Substitutions in a minibinder against a DUF6795 protein

The target is a DUF6795 domain-containing protein from Endozoicomonadaceae, and the sequence used may be just one domain of it.

Target sequence: MTKALALKFYILSISLFFSLQGNAMSILDAGKACVASELKVTITQNGAPIKDAKITRKVVWENVGDKDDATTTSATGEFSLPALYMRSVTRSVLPLEFVAKTLVQVEVDGEQHRLFYAIKRSEEENNEFGGEPGILTCELNNEEELKEFGATLIKTRCTWNK

Starting binder, 91 residues: DEEVEDLLDEVEIVLRLLDLYMREFKTSRNSSPRRDASREIKKLARRLIIVAFELLPAMKKVESEEALEKLEEKYRKIKRKMREVKEVMKE

The two are predicted to dock like this:
């Protein structure tokens, strides 16, 4: 019995296992998932745009890891953040429930103010916004409320722009 | 504390979503929407259990009596909601 033949069999078996898991193309790519959707926001305070303010988005993909991004508001109080993607080898081979939690904050005068907190329960883009594009208007003087966005709920100072 | 506030928000979201899907399950006359609602209720119930396990350590670490009272209230709401889910899904 040659050891080279046994090694070739092990390599072939491992390759077949990964290739023949009956995975759809999305599952073979699914080490990569959308953990936070594209976001476009206008921020005001007492109706006046908040310009040149630091924005942070903190995303926790439960049982996988964290990913953060950041931007600044424009002269008109606007900002955008792209859809965020993460990879997980564990999720490509195990049927774990998808949960990604997002907190978006703005820094004003050295203090952090939450804009919204959302839970994404599927990899589908815009799932945390109930399937609608994340186009929001946020007034900092509004209190955070639990608001319905389609079939989901968001804790937010913001309103969805239709 | 940011972690505690996020946890309280997650609990509230899950509890409210459970109410929405349980209403859909109870009022739906067609098998497909009822089956979809049942699937969501099961997912949210599992989530509620996970969050409940996260609440217990948070309650031991919080220093504020006000924050502890909020956490204890959410925990009681979780227990009550789990009984409701069990009743709704006994079919």
């Amino acid at each position: 019995m040659t050891k080279a033949l046994a090694l070739k069999f092990y390599i072939l078996s491992i390759s077949l296992f990964f290739s023949l898991q009956g995975n759809a193309m999305s599952i073979l790519d699914a080490g990569k998932a959308c953990v936070a959707s594209e976001l476009k926001v206008t921020i005001t305070q007492n109706g006046a745009p908040i310009k040149d303010a630091k924005i942070t988005r903190k995303v926790v993909w439960e049982n996988v890891g964290d990913k953060d991004d950041a931007t600044t508001t424009s002269a008109t109080g606007e900002f955008s953040l792209p859809a965020l993607y993460m990879r997980s080898v564990t999720r490509s081979v195990l049927p774990l429930e998808f949960v990604a939690k997002t907190l978006v904050q703005v820094e004003v005068d050295g203090e952090q103010h939450r804009l919204f907190y959302a839970i994404k329960r599927s990899e589908e883009e815009n799932n945390e916004f109930g399937g609608e594009p994340g186009i929001l208007t946020c007034e900092l003087n509004n209190e955070e409320e639990l608001k319905e966005f389609g079939a989901t709920l968001i804790k937010t100072r913001c309103t969805w722009n239709k | 504390d940011e972690e505690v506030e996020d946890l309280l928000d997650e609990v509230e979201i899950v509890l409210r979503l459970l109410d929405l899907y349980m209403r859909e399950f109870k009022t739906s006359r067609n098998s497909s929407p009822r089956r979809d609602a049942s699937r969501e209720i099961k997912k949210l119930a599992r989530r509620l259990i996970i969050v409940a396990f996260e609440l217990l350590p948070a309650m031991k670490k919080v220093e504020s009596e006000e924050a502890l009272e909020k956490l204890e209230e959410k925990y009681r709401k979780i227990k009550r909601k789990m009984r409701e889910v069990k009743e709704v899904m006994k079919e």

The site is a surface of strands and adjoining loops. The target's Tyr117, Ile119, Leu146 and Leu153 lie there among charged side chains, including Lys101, Arg114, Arg121, Glu148 and Lys155, and the binder meets them with its first two helices. All structures and binding effects here are computed rather than measured, and may be mistaken. Each round alters the incumbent, the best design so far.

In round one, the binding prediction for glutamate 12 to histidine, in the binder's first helix, is a loss. Glu12 rests against the target's Leu146 and forms a salt bridge with its Lys155, whereas the variant cannot be placed reliably. A mostly neutral histidine would presumably forfeit that charge pair. Glu12 stays.

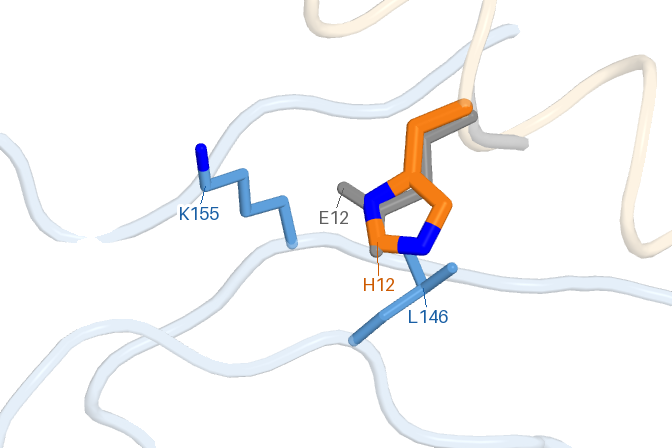
Glutamate 12 to histidine near the target's Leu146 and Lys155, with the old side chain gray, the new one orange and target residues blue. Only one of the repeated predictions is pictured each time, with dashes for its possible hydrogen bonds; the text goes by what most predictions agree on, which may be fewer bonds.

Round two changes leucine 17 to aspartate, and the computed verdict is strongly destabilizing for binding. Leu17, further along the first helix, lies against the target's Thr152 and Leu153. With aspartate no convincing complex emerges, probably because a carboxylate is costly to strip of water beside a hydrophobic surface. Leu17 is retained.

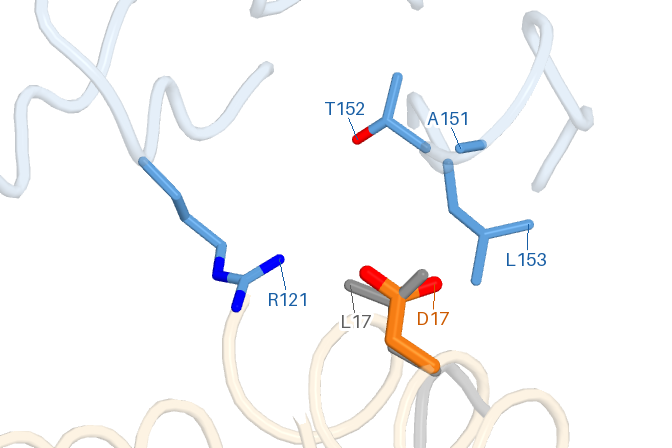
Leucine 17 to aspartate, overlaid on the earlier pose, with the target's Arg121, Ala151, Thr152 and Leu153.

Lysine 43 to tyrosine, in the second helix, produces far looser predicted binding than the incumbent. Lys43 only grazes the target's Glu97, yet the variant has no dependable binding mode. Lost charge or added bulk could matter, but so faint a contact does not explain the result. The tyrosine is dropped.

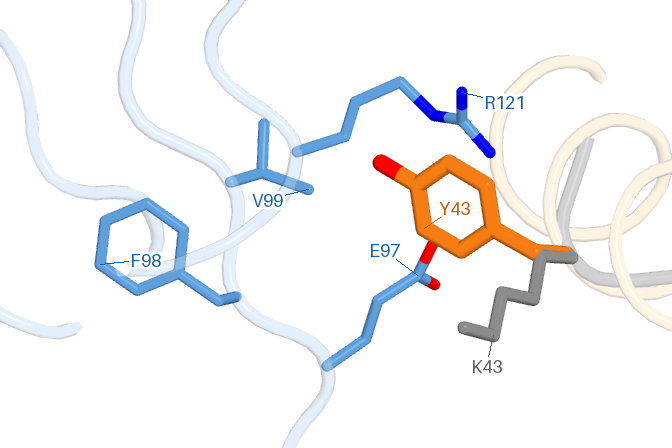
Lysine 43 to tyrosine, overlaid on the earlier pose, with the target's Glu97, Phe98, Val99 and Arg121.

Glutamate 40 to glutamine, placed in the incumbent, shifts modelled binding very unfavorably. Glu40 links the second helix to the target's loop residue Arg121 by a salt bridge, and with glutamine the binder's placement becomes uncertain. The two side chains are nearly the same size, which points to the charge. Glu40 stays.

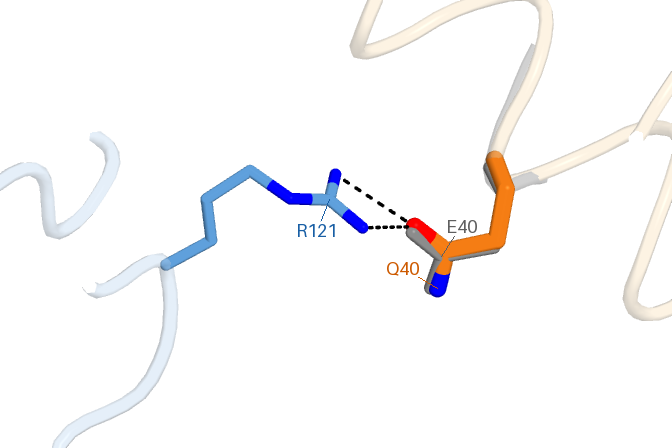
Glutamate 40 to glutamine beside the target's Arg121.

In round five, the predicted effect of arginine 16 to lysine is neutral. Either side chain reaches from the first helix to the target's Leu146 and Leu153, suggesting that a long aliphatic stem serves in both cases. The binder's Asp9 loses its packing against the target's Lys155 at no evident cost. The incumbent keeps arginine.

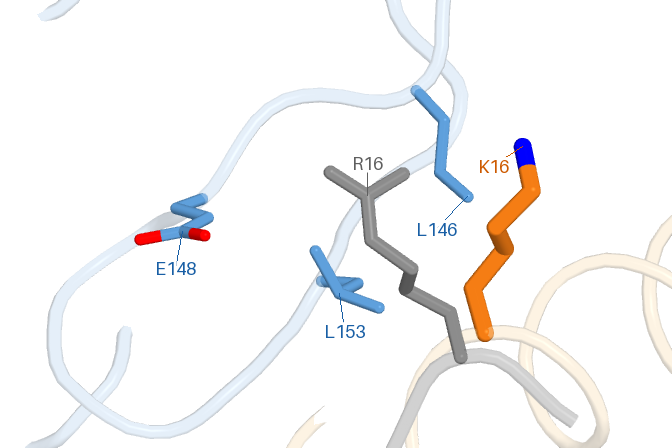
Arginine 16 to lysine with the target's Leu146, Glu148 and Leu153.

Changing glutamate 12 to aspartate decreases the binder's predicted affinity. The salt bridge to the target's Lys155 survives, but the shorter side chain no longer lies against its Leu146. In this background, charge alone seems insufficient, and Glu12 is kept.

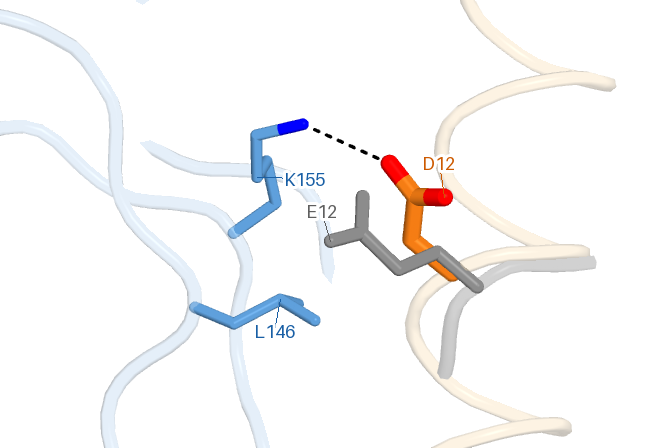
Glutamate 12 to aspartate with the target's Leu146 and Lys155.

For glutamate 2 to alanine, the computed call is no appreciable change in binding. Glu2, at the start of the first helix, merely brushes the target's Lys58 and Gln105, and alanine makes no lasting contact, so there is apparently little to lose. Packing between the binder's Asp9 and the target's Lys155 again lapses. The alanine is not adopted.

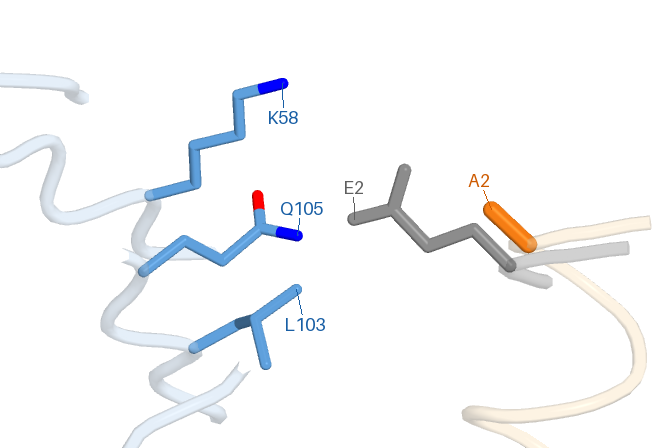
Glutamate 2 to alanine with the target's Lys58, Leu103 and Gln105.

Round eight combines glutamate 40 to asparagine with lysine 43 to methionine, and the pair is predicted to be strongly destabilizing for binding. It removes the charges facing the target's Arg121 and Glu97, and no trustworthy arrangement is found. Round four suggests that losing the acid could suffice, but the two effects cannot be separated. Neither substitution is kept.

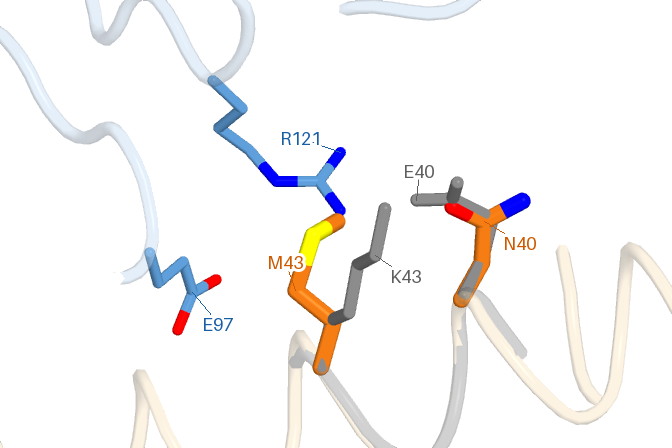
Glutamate 40 to asparagine and lysine 43 to methionine, overlaid on the earlier pose, with the target's Glu97 and Arg121.

Glutamate 40 to aspartate gives much looser modelled binding than the incumbent. The negative charge remains, yet the complex is again poorly defined. Taken with the glutamine result, this implies that the bridge to the target's Arg121 needs both the charge and the reach of glutamate, which stays.

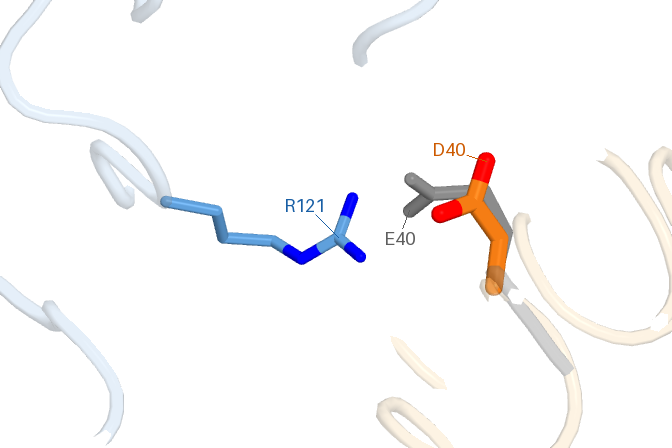
Glutamate 40 to aspartate, overlaid on the earlier pose, with the target's Arg121.

In round ten, aspartate 9 to glutamate shifts predicted binding sharply for the worse. From the first helix, Asp9 bridges the target's Arg114 and Lys155 while touching its Tyr117. The variant has no well-determined position on the target, and an extra methylene plausibly pushes the carboxylate out of a spot that serves both partners. The starting design remains the incumbent.

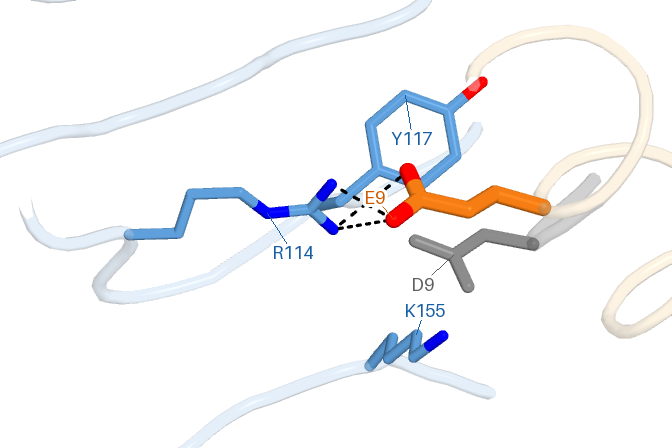
Aspartate 9 to glutamate with the target's Arg114, Tyr117 and Lys155.

The computed effect of aspartate 6 to glutamine on binding is strongly positive. This first-helix position keeps its contact with the target's Tyr117 but gives up a salt bridge to its Arg114, which now pairs with the binder's Glu2. Since the binder's Glu5 and Asp9 also engage that arginine, a neutral amide may relieve crowding among the acids at little cost. The Gln6 variant becomes the incumbent.

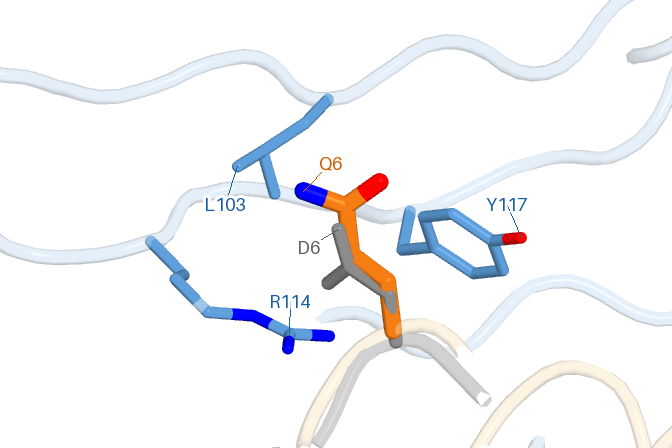
Aspartate 6 to glutamine with the target's Leu103, Arg114 and Tyr117.

Introducing valine 14 to phenylalanine together with leucine 20 to arginine, both in the first helix, increases predicted affinity. Val14 has no stable partner, whereas the phenyl ring reaches the target's Ile119. Leu20 hardly meets the target's Glu148, whereas arginine forms a salt bridge with it and a hydrogen bond to the target backbone at Ala151. The binder's Arg47 also gains a bridge to the target's Glu97. Either substitution or both could be responsible, and both are carried forward.

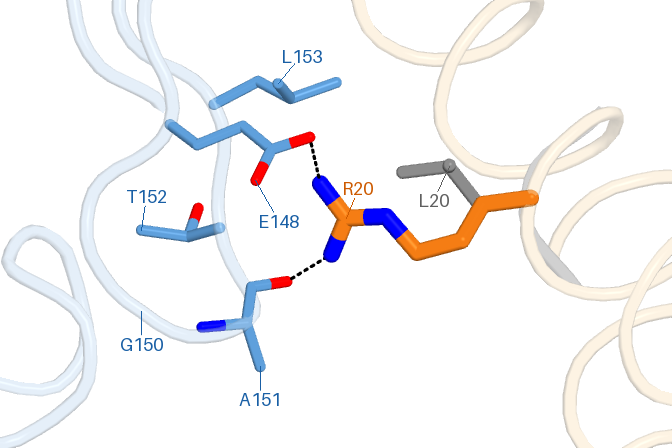
Leucine 20 to arginine with the target's Glu148, Gly150, Ala151, Thr152 and Leu153.

The binding prediction for leucine 17 to isoleucine is essentially no change. In this incumbent, leucine contacts the target's Leu153, and isoleucine adds its Thr152. Elsewhere the binder's Arg16 picks up the target's Leu153, while the binder's Glu12 loses its salt bridge. Set beside the aspartate result, this suggests that hydrophobicity matters more here than branching. Leu17 stays.

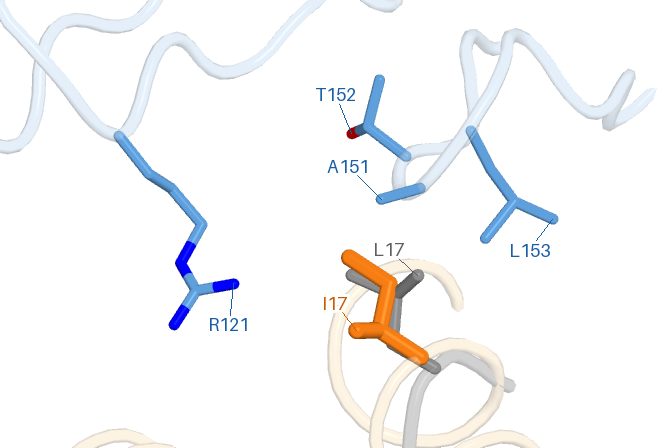
Leucine 17 to isoleucine with the target's Arg121, Ala151, Thr152 and Leu153.

Round fourteen repeats glutamate 12 to aspartate on the current incumbent, and the modelled verdict is neutral for binding. Asp12 loses the bridge to the target's Lys155 and only skims its Leu146, while the binder's Arg16 gains contact with the target's Leu153. The same substitution hurt the starting design, so the interface may now depend less on this position. Glu12 is retained.

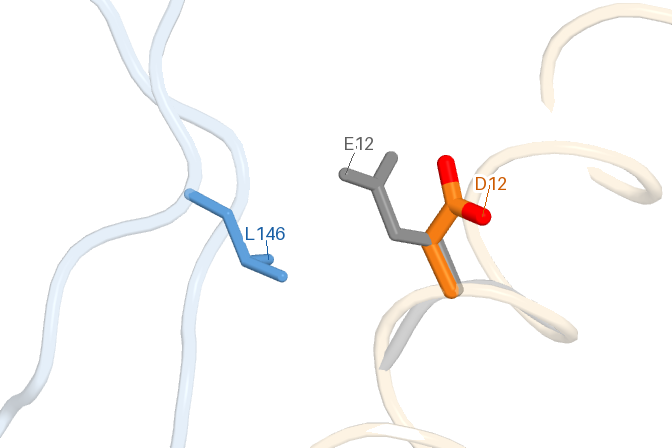
Glutamate 12 to aspartate near the target's Leu146, with the old binder overlaid on the new pose.

Compared with the incumbent, arginine 16 to tyrosine produces looser predicted binding. Arginine here lies against the target's Leu146, while tyrosine also covers its Leu153 and Glu148 and hydrogen bonds to the latter. Those added contacts do not explain a loss. The cost may lie in removing a positive charge near that glutamate, or in the bridge lost between the binder's Arg47 and the target's Glu97. Arg16 stays.

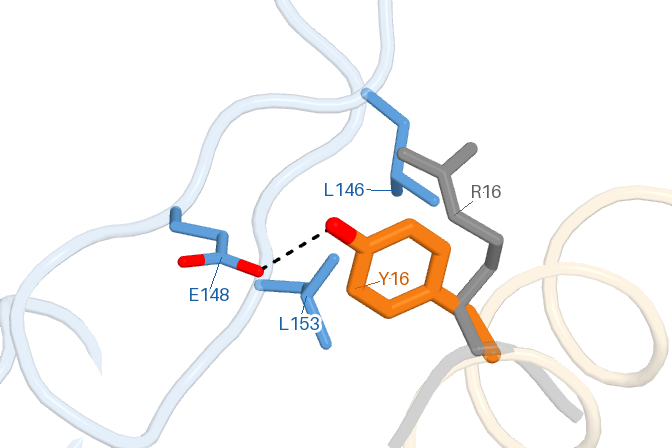
Arginine 16 to tyrosine with the target's Leu146, Glu148 and Leu153.

Glutamate 10 to glutamine, placed in the incumbent's first helix, shifts computed binding favorably. Glu10 forms a salt bridge with the target's Lys101 but also sits close to its Glu62. Gln10 keeps the packing against the target's Lys101 and Ile119, adds its Tyr117, and hydrogen bonds to both the lysine and the tyrosine. The amide probably helps by removing repulsion while preserving polar contact. Nearby, the binder's Ile13 leaves that tyrosine and its Arg16 gains the target's Leu153. Gln10 is carried forward.

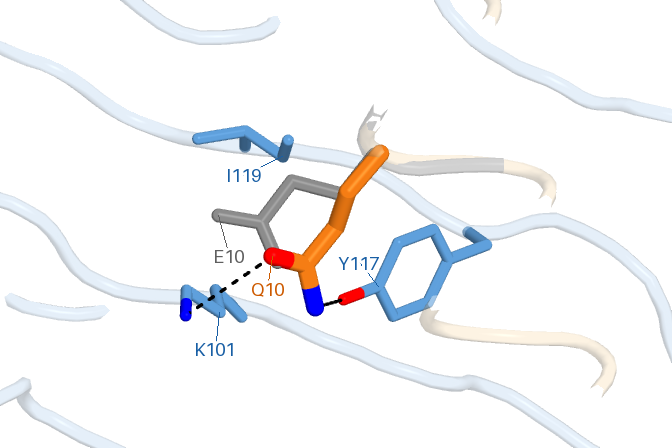
Glutamate 10 to glutamine with the target's Lys101, Tyr117 and Ile119.

The predicted effect of aspartate 9 to glutamate together with phenylalanine 14 to tyrosine is strongly negative. Glu9 still engages the target's Arg114 and Tyr117, but loses its Lys155 and approaches its like-charged Glu144. Tyr14 contacts the target's Ile119 as phenylalanine does. Elsewhere in the binder, Glu2 loses its salt bridge and Gln10 its hydrogen bond to the target's Lys101, although Glu5 is no longer near the target's Glu144. Round ten makes position 9 the likelier cause, but the tyrosine is never tested alone. Both are discarded.

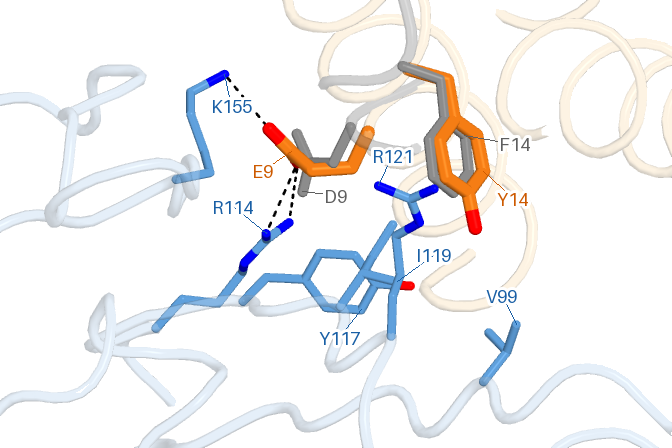
Aspartate 9 to glutamate and phenylalanine 14 to tyrosine, with target residues including Arg114, Tyr117, Ile119 and Lys155.

The best design overall is that of round sixteen, carrying Gln6, Gln10, Phe14 and Arg20. It is predicted to bind far better than the start, with a confidently modelled interface.

Final binder: DEEVEQLLDQVEIFLRLLDRYMREFKTSRNSSPRRDASREIKKLARRLIIVAFELLPAMKKVESEEALEKLEEKYRKIKRKMREVKEVMKE

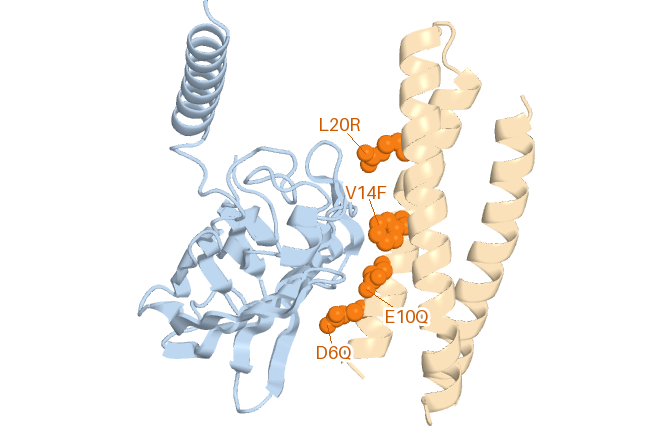
The whole final complex, with the target pale blue, the binder pale orange and the side chains that differ from the start as orange spheres.

Against this target, the predictions favor a binder with precisely placed acids: aspartate at 9 between the target's Arg114 and Lys155, and glutamate at 40 reaching its Arg121. Glutamate also suits position 12, though it matters less in a later background. At 6 and 10, where other acids are close, neutral glutamine is preferred even at the price of a salt bridge.

The models also favor covering the target's Ile119, Leu146 and Leu153, using the binder's Ile13, a long basic side chain at 16 and leucine or isoleucine at 17. The binder's Phe14 and Arg20, supported only as a pair, extend that face. The changes to avoid are lengthening the acid at 9, shortening or neutralizing the one at 40, and placing aspartate at 17, histidine at 12 or tyrosine at 16 or 43.